Researcher: The feature that stands out on this target is the histidine closing its CTRCH stretch, a CxxCH motif of the kind that typically holds heme in c-type cytochromes. The target is a class III cytochrome C domain-containing protein from an Acidobacteriota bacterium. Its sequence is: MTASALLYAVFFLLWAGSPQADGKNGMEQPIAFSHKVHSRLGIECAVCHAPLAETGKLNVPKPSECTRCHQGSAPKNPELRKLAEFDREGREIPWLPIYKIPDYVEFSHDRHSREKCRICHGPVQERDVLRKESDISMKGCIACHRSRGVSIKCNLCHQISP
The binder is an 81-residue helical minibinder, and the first parent is: SELEEVRDELKKEFGDEEILNLLLGIIIDLGNTEDEEMVDFMIFALKMKDKVKEALSNDYDDVIKLYEENKDDVIKEYRSQ

This is the structural model for those sequences.
């Protein structure tokens, strides 16, 4: 009753760190990744964004894909130290989505493979920090389909189902 | 641009995908975000290619050490006319 009980309480408080200690908010990514820097080095999109067999959508890279290039044993860059921590712990990076299509909309990158990425995503290769720069709402999809003479029937994008 | 020319030469000289990937990782790990900084590293790697390949066969971090030891001399020579 006793100094030992107080030491346990202090010990628990010291270990209850906040994931918000670095001052991040809902607009900042967990790791400050720059598409511009990687693109200036001549790294192509497909090196990082490969198709997922299950969905036909492009992958968001896991930490293990980053460490194919980033193999420093003690990286001095704080962002690379964060990456190493996710990789060591086997955790996925909790990326904040910049472009998001609702689950009830059918979309496939394979069917749009003839379009340049920038049509839907903006000039990501020029950005250190991504922001939404193109309209991929239903209105945006329809506008592009109309301009190209492609179907705008509801069941093209929506499983009108059951 | 100078970056595109030097980058293409780097890819030509270090066409082994594993070696090239490690060099690209080192450029970023050093905190190089501007074209001139990237070019400086690439010129170092090209000028000292045999030592860079030898260092990479041993340890990724040995290339960083080699760069820090030699960058001023190599970059000064390249940037002089």
């Amino acid at each position: 009753m006793t100094a030992s009980a107080l030491l346990y309480a202090v010990f628990f408080l010291l270990w209850a760190g906040s994931p918000q200690a670095d001052g991040k908010n809902g607009m900042e990514q967990p790791i400050a990744f720059s598409h511009k820097v990687h693109s200036r080095l001549g790294i192509e999109c497909a090196v990082c964004h490969a198709p997922l067999a299950e969905t036909g959508k492009l992958n968001v890279p896991k930490p293990s894909e980053c460490t194919r290039c980033h193999q420093g044993s003690a990286p001095k860059n704080p962002e690379l130290r964060k990456l190493a921590e996710f990789d060591r712990e086997g955790r996925e990076i909790p990326w904040l989505p910049i472009y998001k299509i609702p689950d009830y909309v059918e979309f496939s990158h394979d069917r749009h493979s003839r379009e340049k990425c920038r049509i839907c995503h903006g000039p990501v290769q020029e950005r250190d920090v991504l922001r939404k720069e193109s309209d991929i709402s239903m209105k945006g999809c329809i506008a592009c389909h109309r301009s190209r003479g492609v179907s705008i029937k509801c069941n093209l994008c929506h499983q009108i189902s059951p | 641009s100078e970056l595109e020319e030097v980058r293409d030469e780097l890819k030509k000289e270090f066409g082994d995908e594993e070696i090239l990937n490690l060099l690209l990782g080192i450029i970023i790990d050093l905190g190089n975000t501007e074209d001139e900084e990237m070019v400086d590293f690439m010129i170092f790697a090209l000028k000292m290619k045999d030592k860079v390949k030898e260092a990479l066969s041993n340890d990724y971090d040995d290339v960083i050490k080699l760069y820090e030891e030699n960058k001023d001399d190599v970059i000064k020579e390249y940037r002089s006319q």
How does that binder sit around the histidine, and what kind of evidence do we have?

Modeller: The histidine is H70 on the target. In the starting model, binder D29 on helix 2 hydrogen-bonds to it, while I28 lies against it and also against target V37, H38 and L41. Around that center, binder helix 1 reaches target R40, L41 and G42, helix 3 covers V37, R40 and L41, and helix 5 runs along the target loop from C69 to S73. As for evidence, nothing here is measured: the complexes are predicted structures, and the effect of each mutation is inferred from how well a structure prediction model rates the resulting interface.

Researcher: Start with helix 1, then. Binder R7 hydrogen-bonds to the backbone of target R40 and rests against L41 and G42. The first round is R7K, which keeps the positive charge. Does charge alone do the job?

Modeller: R7K is computed to be strongly unfavorable, so the parent is unchanged. The model no longer places the binder with confidence, which leaves no new contacts to read. Lysine matches the charge but not arginine's larger, flat hydrogen-bonding group, and that is a plausible reason for the loss.

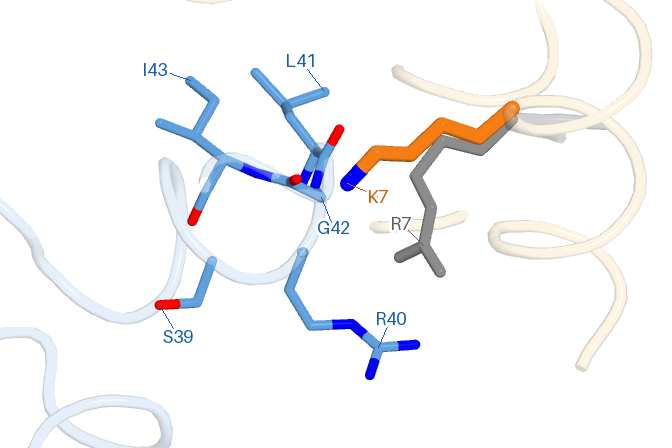
Binder R7K, with the old arginine in gray and the new lysine in orange, laid onto the parent's pose beside target S39, R40, L41, G42 and I43 in blue. In every panel, a dashed line is a polar contact in that particular model; only those that persist from model to model count as bonds in the text.

Researcher: Next is I27D on helix 2. In the parent, binder I27 sits against target L41, one greasy side chain on another. What happens with an acid there?

Modeller: The prediction goes against it: I27D is computed to be unfavorable, and the parent stays. D27 keeps only marginal contact with L41. A charged carboxylate gains little from a leucine, so the likely cost is the lost nonpolar contact.

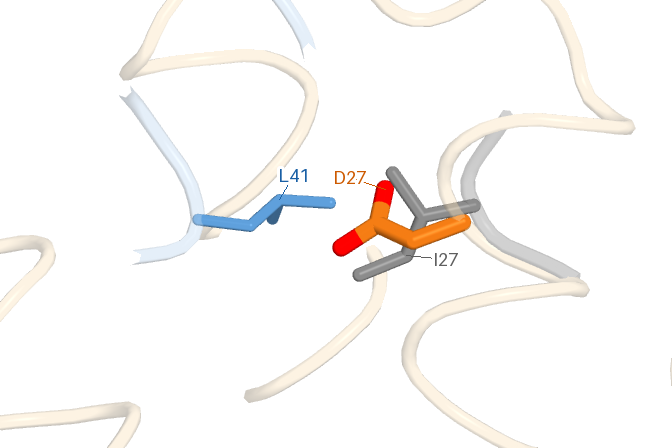
Binder I27D next to target L41.

Researcher: Stay on helix 2 but move to N21, which lies against target C69, right beside H70. The mutation is N21S, a smaller polar side chain for a larger one. Does the parent change?

Modeller: It does. N21S is computed to be favorable, and S21 is carried forward into the new parent. Oddly, the serine makes less contact with C69 than the asparagine did, so the listed contacts don't explain the gain.

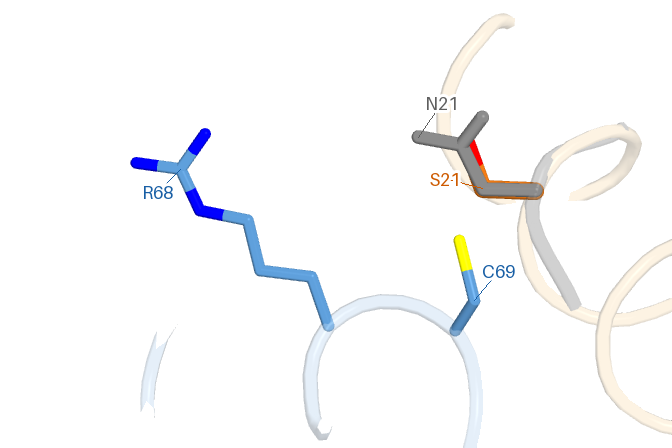
Binder N21S near target R68 and C69.

Researcher: With S21 in place, look at helix 3. Binder M38 covers target V37, L41 and the side chain of R40. M38E would put a negative charge next to that arginine. Is the trade worth making?

Modeller: By the model's estimate, no. M38E is computed to be strongly unfavorable and is dropped. The expected salt bridge between E38 and R40 does form, but binder D35 already pairs with R40 in the starting model. Elsewhere, binder T33 loses its contact with V37, D29 loses its hydrogen bond to H70, and R7 no longer touches G42, while K11 gains hydrogen bonds to the backbone of L41 and G42. My inference is that a charged group is a poor replacement for methionine beside V37 and L41, and one more ion pair doesn't repay that.

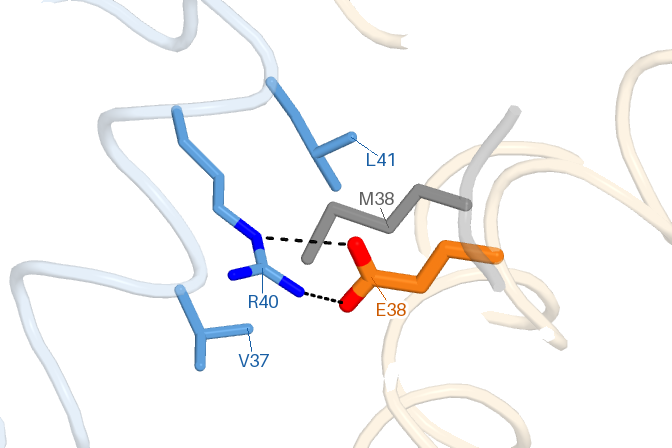
Binder M38E facing target V37, R40 and L41.

Researcher: Now the residue at the middle of the site. Binder I28, on helix 2, touches target V37, H38, L41 and H70 all at once. I28A keeps it nonpolar but cuts it short. How much does size matter there?

Modeller: A great deal, on this prediction: I28A is computed to be strongly unfavorable, and I28 remains in the parent. A28 has only slight contact with H70, N77 and L80, and it no longer reaches V37, H38 or L41. Alanine is probably too small to fill the space between those residues.

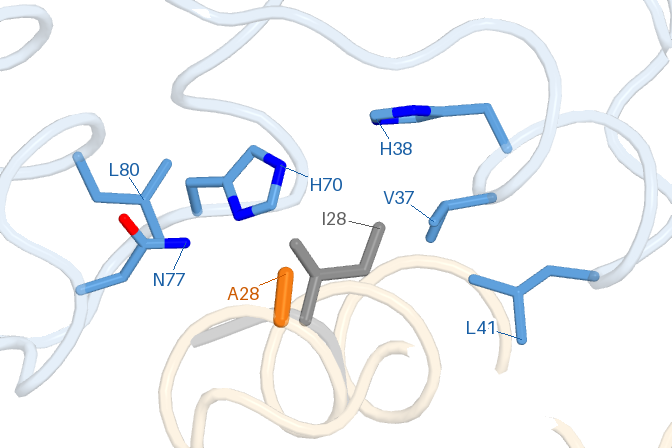
Binder I28A among target V37, H38, L41, H70, N77 and L80.

Researcher: Its neighbor is D29, the binder residue that hydrogen-bonds to H70 and also rests against target L80. D29A removes the acid altogether. Where does that leave the design?

Modeller: The parent keeps its aspartate, because D29A is computed to be strongly unfavorable. The binder is not placed confidently in this variant, so there are no replacement contacts to describe. Alanine has no polar group to offer H70, and losing that partner is the likeliest cause.

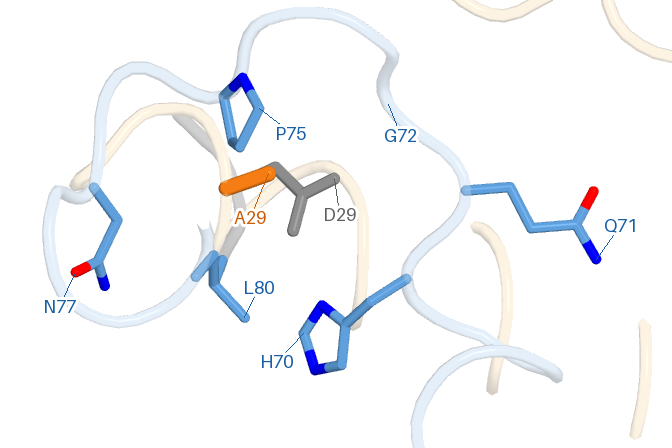
Binder D29A, laid onto the parent's pose, with target H70, Q71, G72, P75, N77 and L80.

Researcher: Return to I27, which sits against target L41. This mutation is I27Y, a large aromatic in place of a branched aliphatic. Could the extra surface help against a leucine?

Modeller: It is not predicted to. I27Y is computed to be strongly unfavorable, a heavier penalty than the aspartate drew at this position, and the parent is kept. Y27 still lies against L41, so the contact itself survives and can't account for the drop. Tyrosine's bulk may be hard to accommodate here, but that is only a guess.

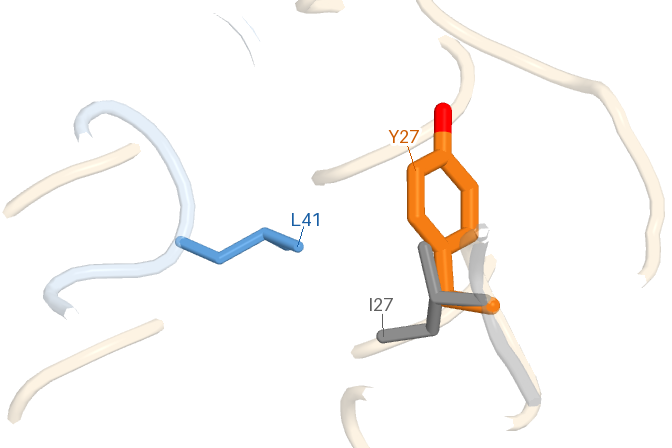
Binder I27Y against target L41.

Researcher: A similar question applies at M38, which covers target V37, R40 and L41. M38W stays nonpolar, but is much larger. How does it compare?

Modeller: It falls short of the parent: M38W is computed to be unfavorable, though less severely than the glutamate at the same position. W38 touches the same three target residues, and K11 adds hydrogen bonds to the backbone of L41 and G42, while T33 loses V37. That list shows no obvious fault, although the ring's size could be one. Methionine stays.

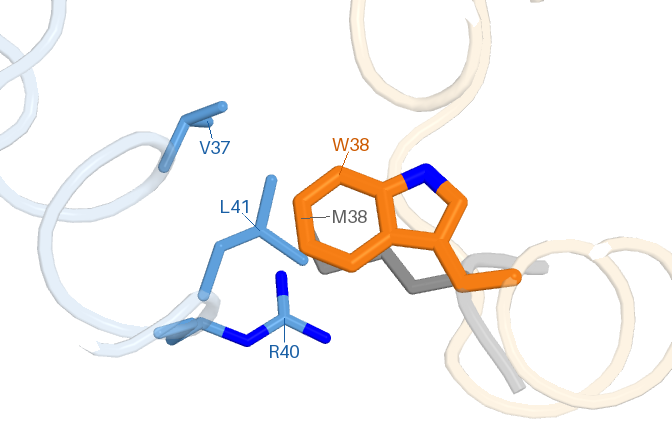
Binder M38W over target V37, R40 and L41.

Researcher: On to helix 5 and the loop after H70. Binder Y60 hydrogen-bonds to the backbone of C69 and lies against Q71 and G72. The mutation is Y60Q, which gives up the ring for an amide. What does the model say?

Modeller: Y60Q is computed to be favorable, and the parent now carries both S21 and Q60. The glutamine side chain hydrogen-bonds to the backbone of C69, Q71 and G72 and still rests on Q71. The neighborhood shifts as well: S21 now lies against C69, and D29 exchanges its hydrogen bond to H70 for ones to the backbone of K76 and N77. An amide can both donate and accept hydrogen bonds, which suits a stretch of exposed loop backbone, so that is a reasonable explanation.

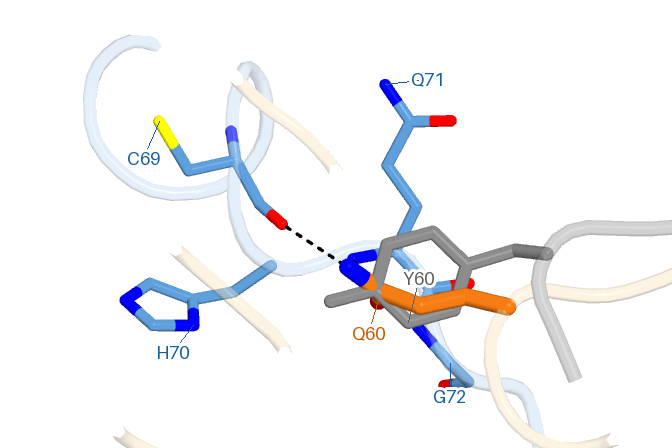
Binder Y60Q along target C69, H70, Q71 and G72.

Researcher: Further down helix 5, binder I64 rests against target K76, a nonpolar side chain beside a charged one. I64T makes it shorter and more polar. Is there an effect?

Modeller: There is essentially none. I64T is computed to be neutral, about level with the parent, so it isn't adopted. T64 has no lasting contact with the target. D29 returns to hydrogen-bonding with H70, K11 gains a hydrogen bond to the backbone of G42, and D59 loses its hydrogen bond to S73. The contact with K76 seems to contribute little.

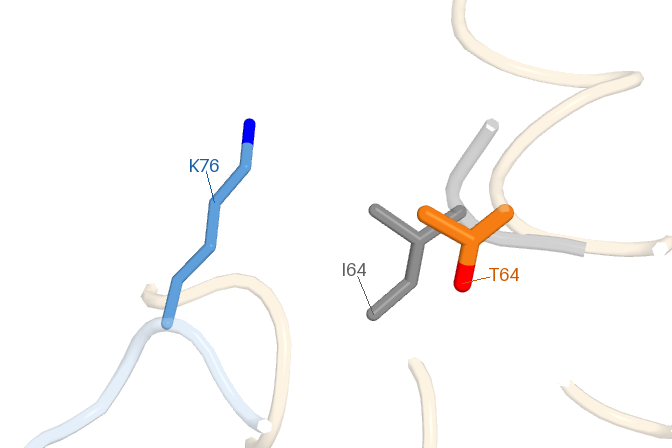
Binder I64T near target K76.

Researcher: That brings up D59, in the loop just before helix 5, where it hydrogen-bonds to target S73 in the parent. D59S takes away the charge and shortens the side chain. Does the S73 contact matter?

Modeller: Not noticeably. D59S is computed to be neutral, and the parent stands. S59 makes no steady contact with the target, S21 loses C69, and D29 swings back to H70. Binder D61 also hydrogen-bonds to S73 in the parent, which may be why the loss of D59's bond goes almost unnoticed.

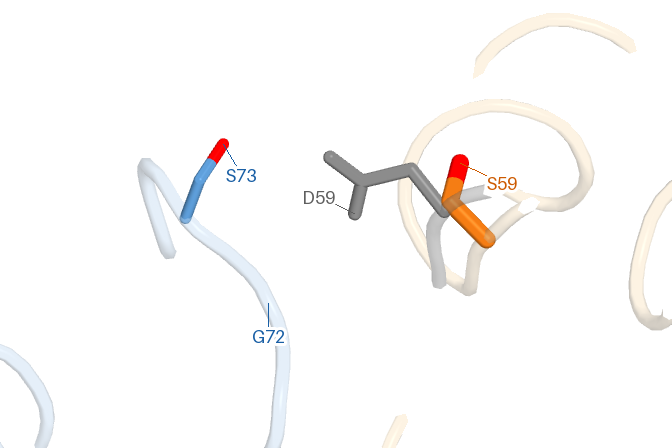
Binder D59S beside target G72 and S73.

Researcher: Back to the start of helix 1, where binder L3 lies along target R40. The mutation is L3A, nonpolar still but much smaller. Does the edge of the interface tolerate it?

Modeller: The model counts it as a loss: L3A is computed to be unfavorable, and L3 is retained. A3 has no steady contact with the target. Leucine can cover the aliphatic part of the arginine side chain, and alanine is probably too short to do so.

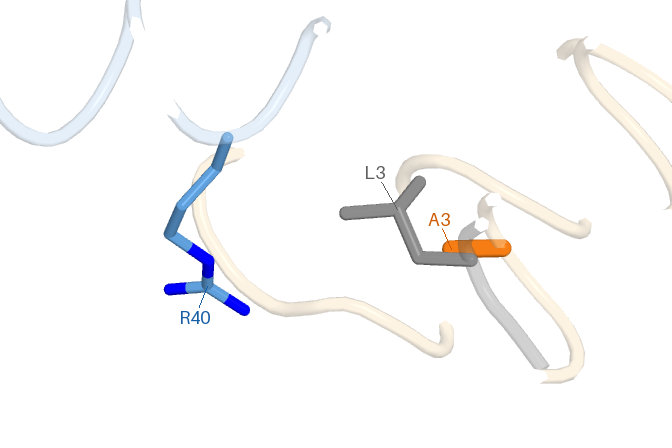
Binder L3A near target R40.

Researcher: Then D61 on helix 5. In the current parent it touches target G72 and A74, and it hydrogen-bonds to S73 and to the backbone of S73 and A74. D61Y gives up that whole set for an aromatic ring. What does that cost?

Modeller: Surprisingly little. D61Y is computed to be neutral, so the parent doesn't change. Y61 makes no listed hydrogen bonds, but it lies against G72, A74 and P75. The added nonpolar contact may offset the lost polar ones.

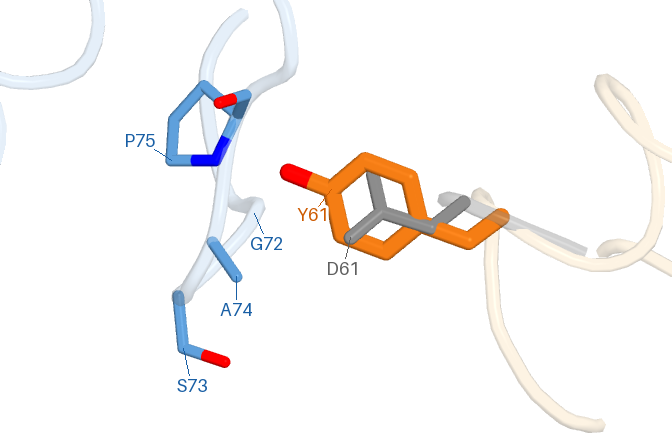
Binder D61Y against target G72, S73, A74 and P75.

Researcher: Position 21 comes up again, now as a serine resting against target C69. S21Q makes it longer and keeps it polar. Is the small side chain essential?

Modeller: The prediction doesn't say so. S21Q is computed to be neutral, and S21 stays by default. Q21 lies against C69 just as the serine does. With little to separate the two, size alone doesn't explain this position.

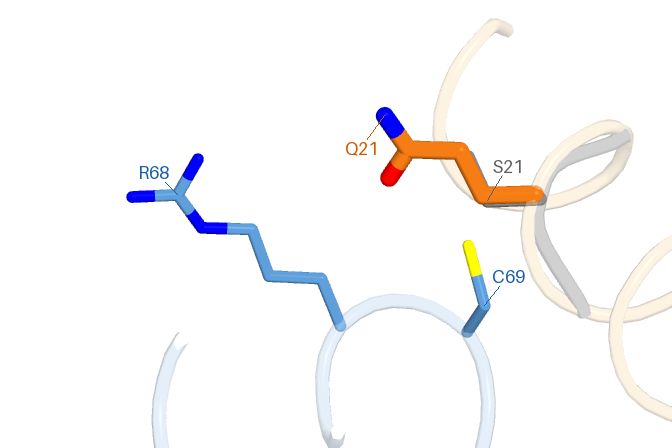
Binder S21Q near target R68 and C69.

Researcher: L3 returns too, still lying along target R40. This time it is L3K, long enough to reach but positively charged. Can length make up for the charge?

Modeller: Not on this estimate, since L3K is computed to be unfavorable and the parent keeps leucine. K3 does find contacts, a hydrogen bond to the backbone of R40 and a place against L41. Meanwhile I28 loses L41, and D29 gives up P75 and the backbone of K76 for a hydrogen bond to N77. Placing a second positive charge near R40 is the plainest likely cost.

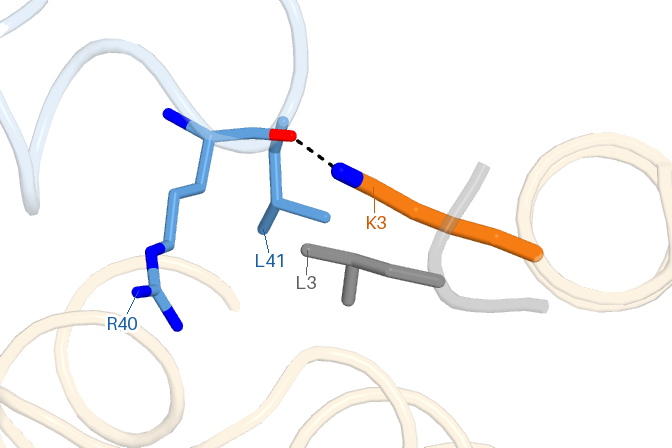
Binder L3K by target R40 and L41.

Researcher: And I64 once more, the isoleucine against target K76. I64L changes only the shape of the side chain. Any difference?

Modeller: None worth acting on. I64L is computed to be neutral, and L64 rests on K76 as the isoleucine did. The parent is unchanged.

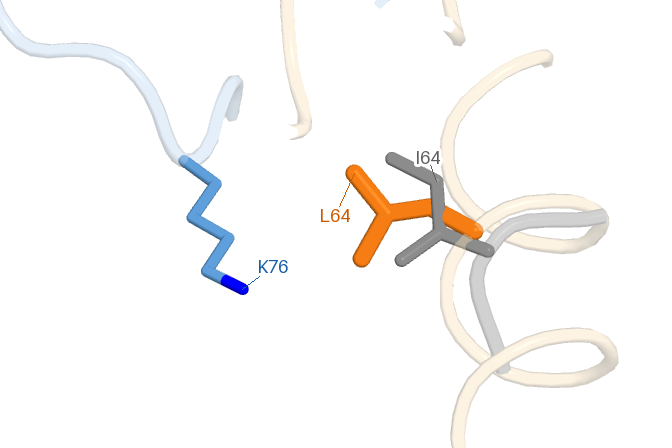
Binder I64L beside target K76.

Researcher: So which design stands at the end?

Modeller: The parent from the Y60Q round, which is the starting binder with N21S + Y60Q. It is predicted to be far better than the start, and its modelled interface is confident. Its sequence is: SELEEVRDELKKEFGDEEILSLLLGIIIDLGNTEDEEMVDFMIFALKMKDKVKEALSNDQDDVIKLYEENKDDVIKEYRSQ

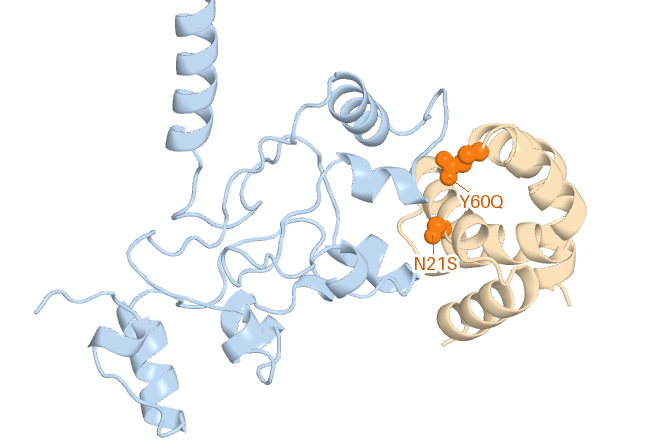
The whole final complex, with the target in pale blue, the binder in pale orange, and the changed side chains N21S and Y60Q as orange spheres.

Researcher: What, then, does this target want from a binder?

Modeller: The predictions favor a nonpolar core over target V37, H38, L41 and H70. Binder I28 needs its full size there, I27 does better as isoleucine than as an acid or a tyrosine, and M38 does better as methionine than as glutamate or tryptophan. Next to that core they favor an acid at D29, which reaches H70 in some models and the backbone of K76 and N77 in others.

Around R40, they favor arginine at binder position 7 and leucine at position 3, where neither a short side chain nor a positive one serves as well. D35 pairs with R40 in the final model, but it is never mutated, so its worth is untested. Along the loop from C69 to G72, glutamine at position 60 is favored over tyrosine, probably for its hydrogen bonds to the backbone. Serine at position 21 is favored over asparagine for reasons the contacts don't show, and glutamine does about as well there.

Positions 59, 61 and 64 look tolerant of the changes tried. What the predictions advise against is charge or extra bulk at positions 27 and 38, trimming I28 or L3, and removing the acid at D29. Whether any of these designs really binds remains unknown.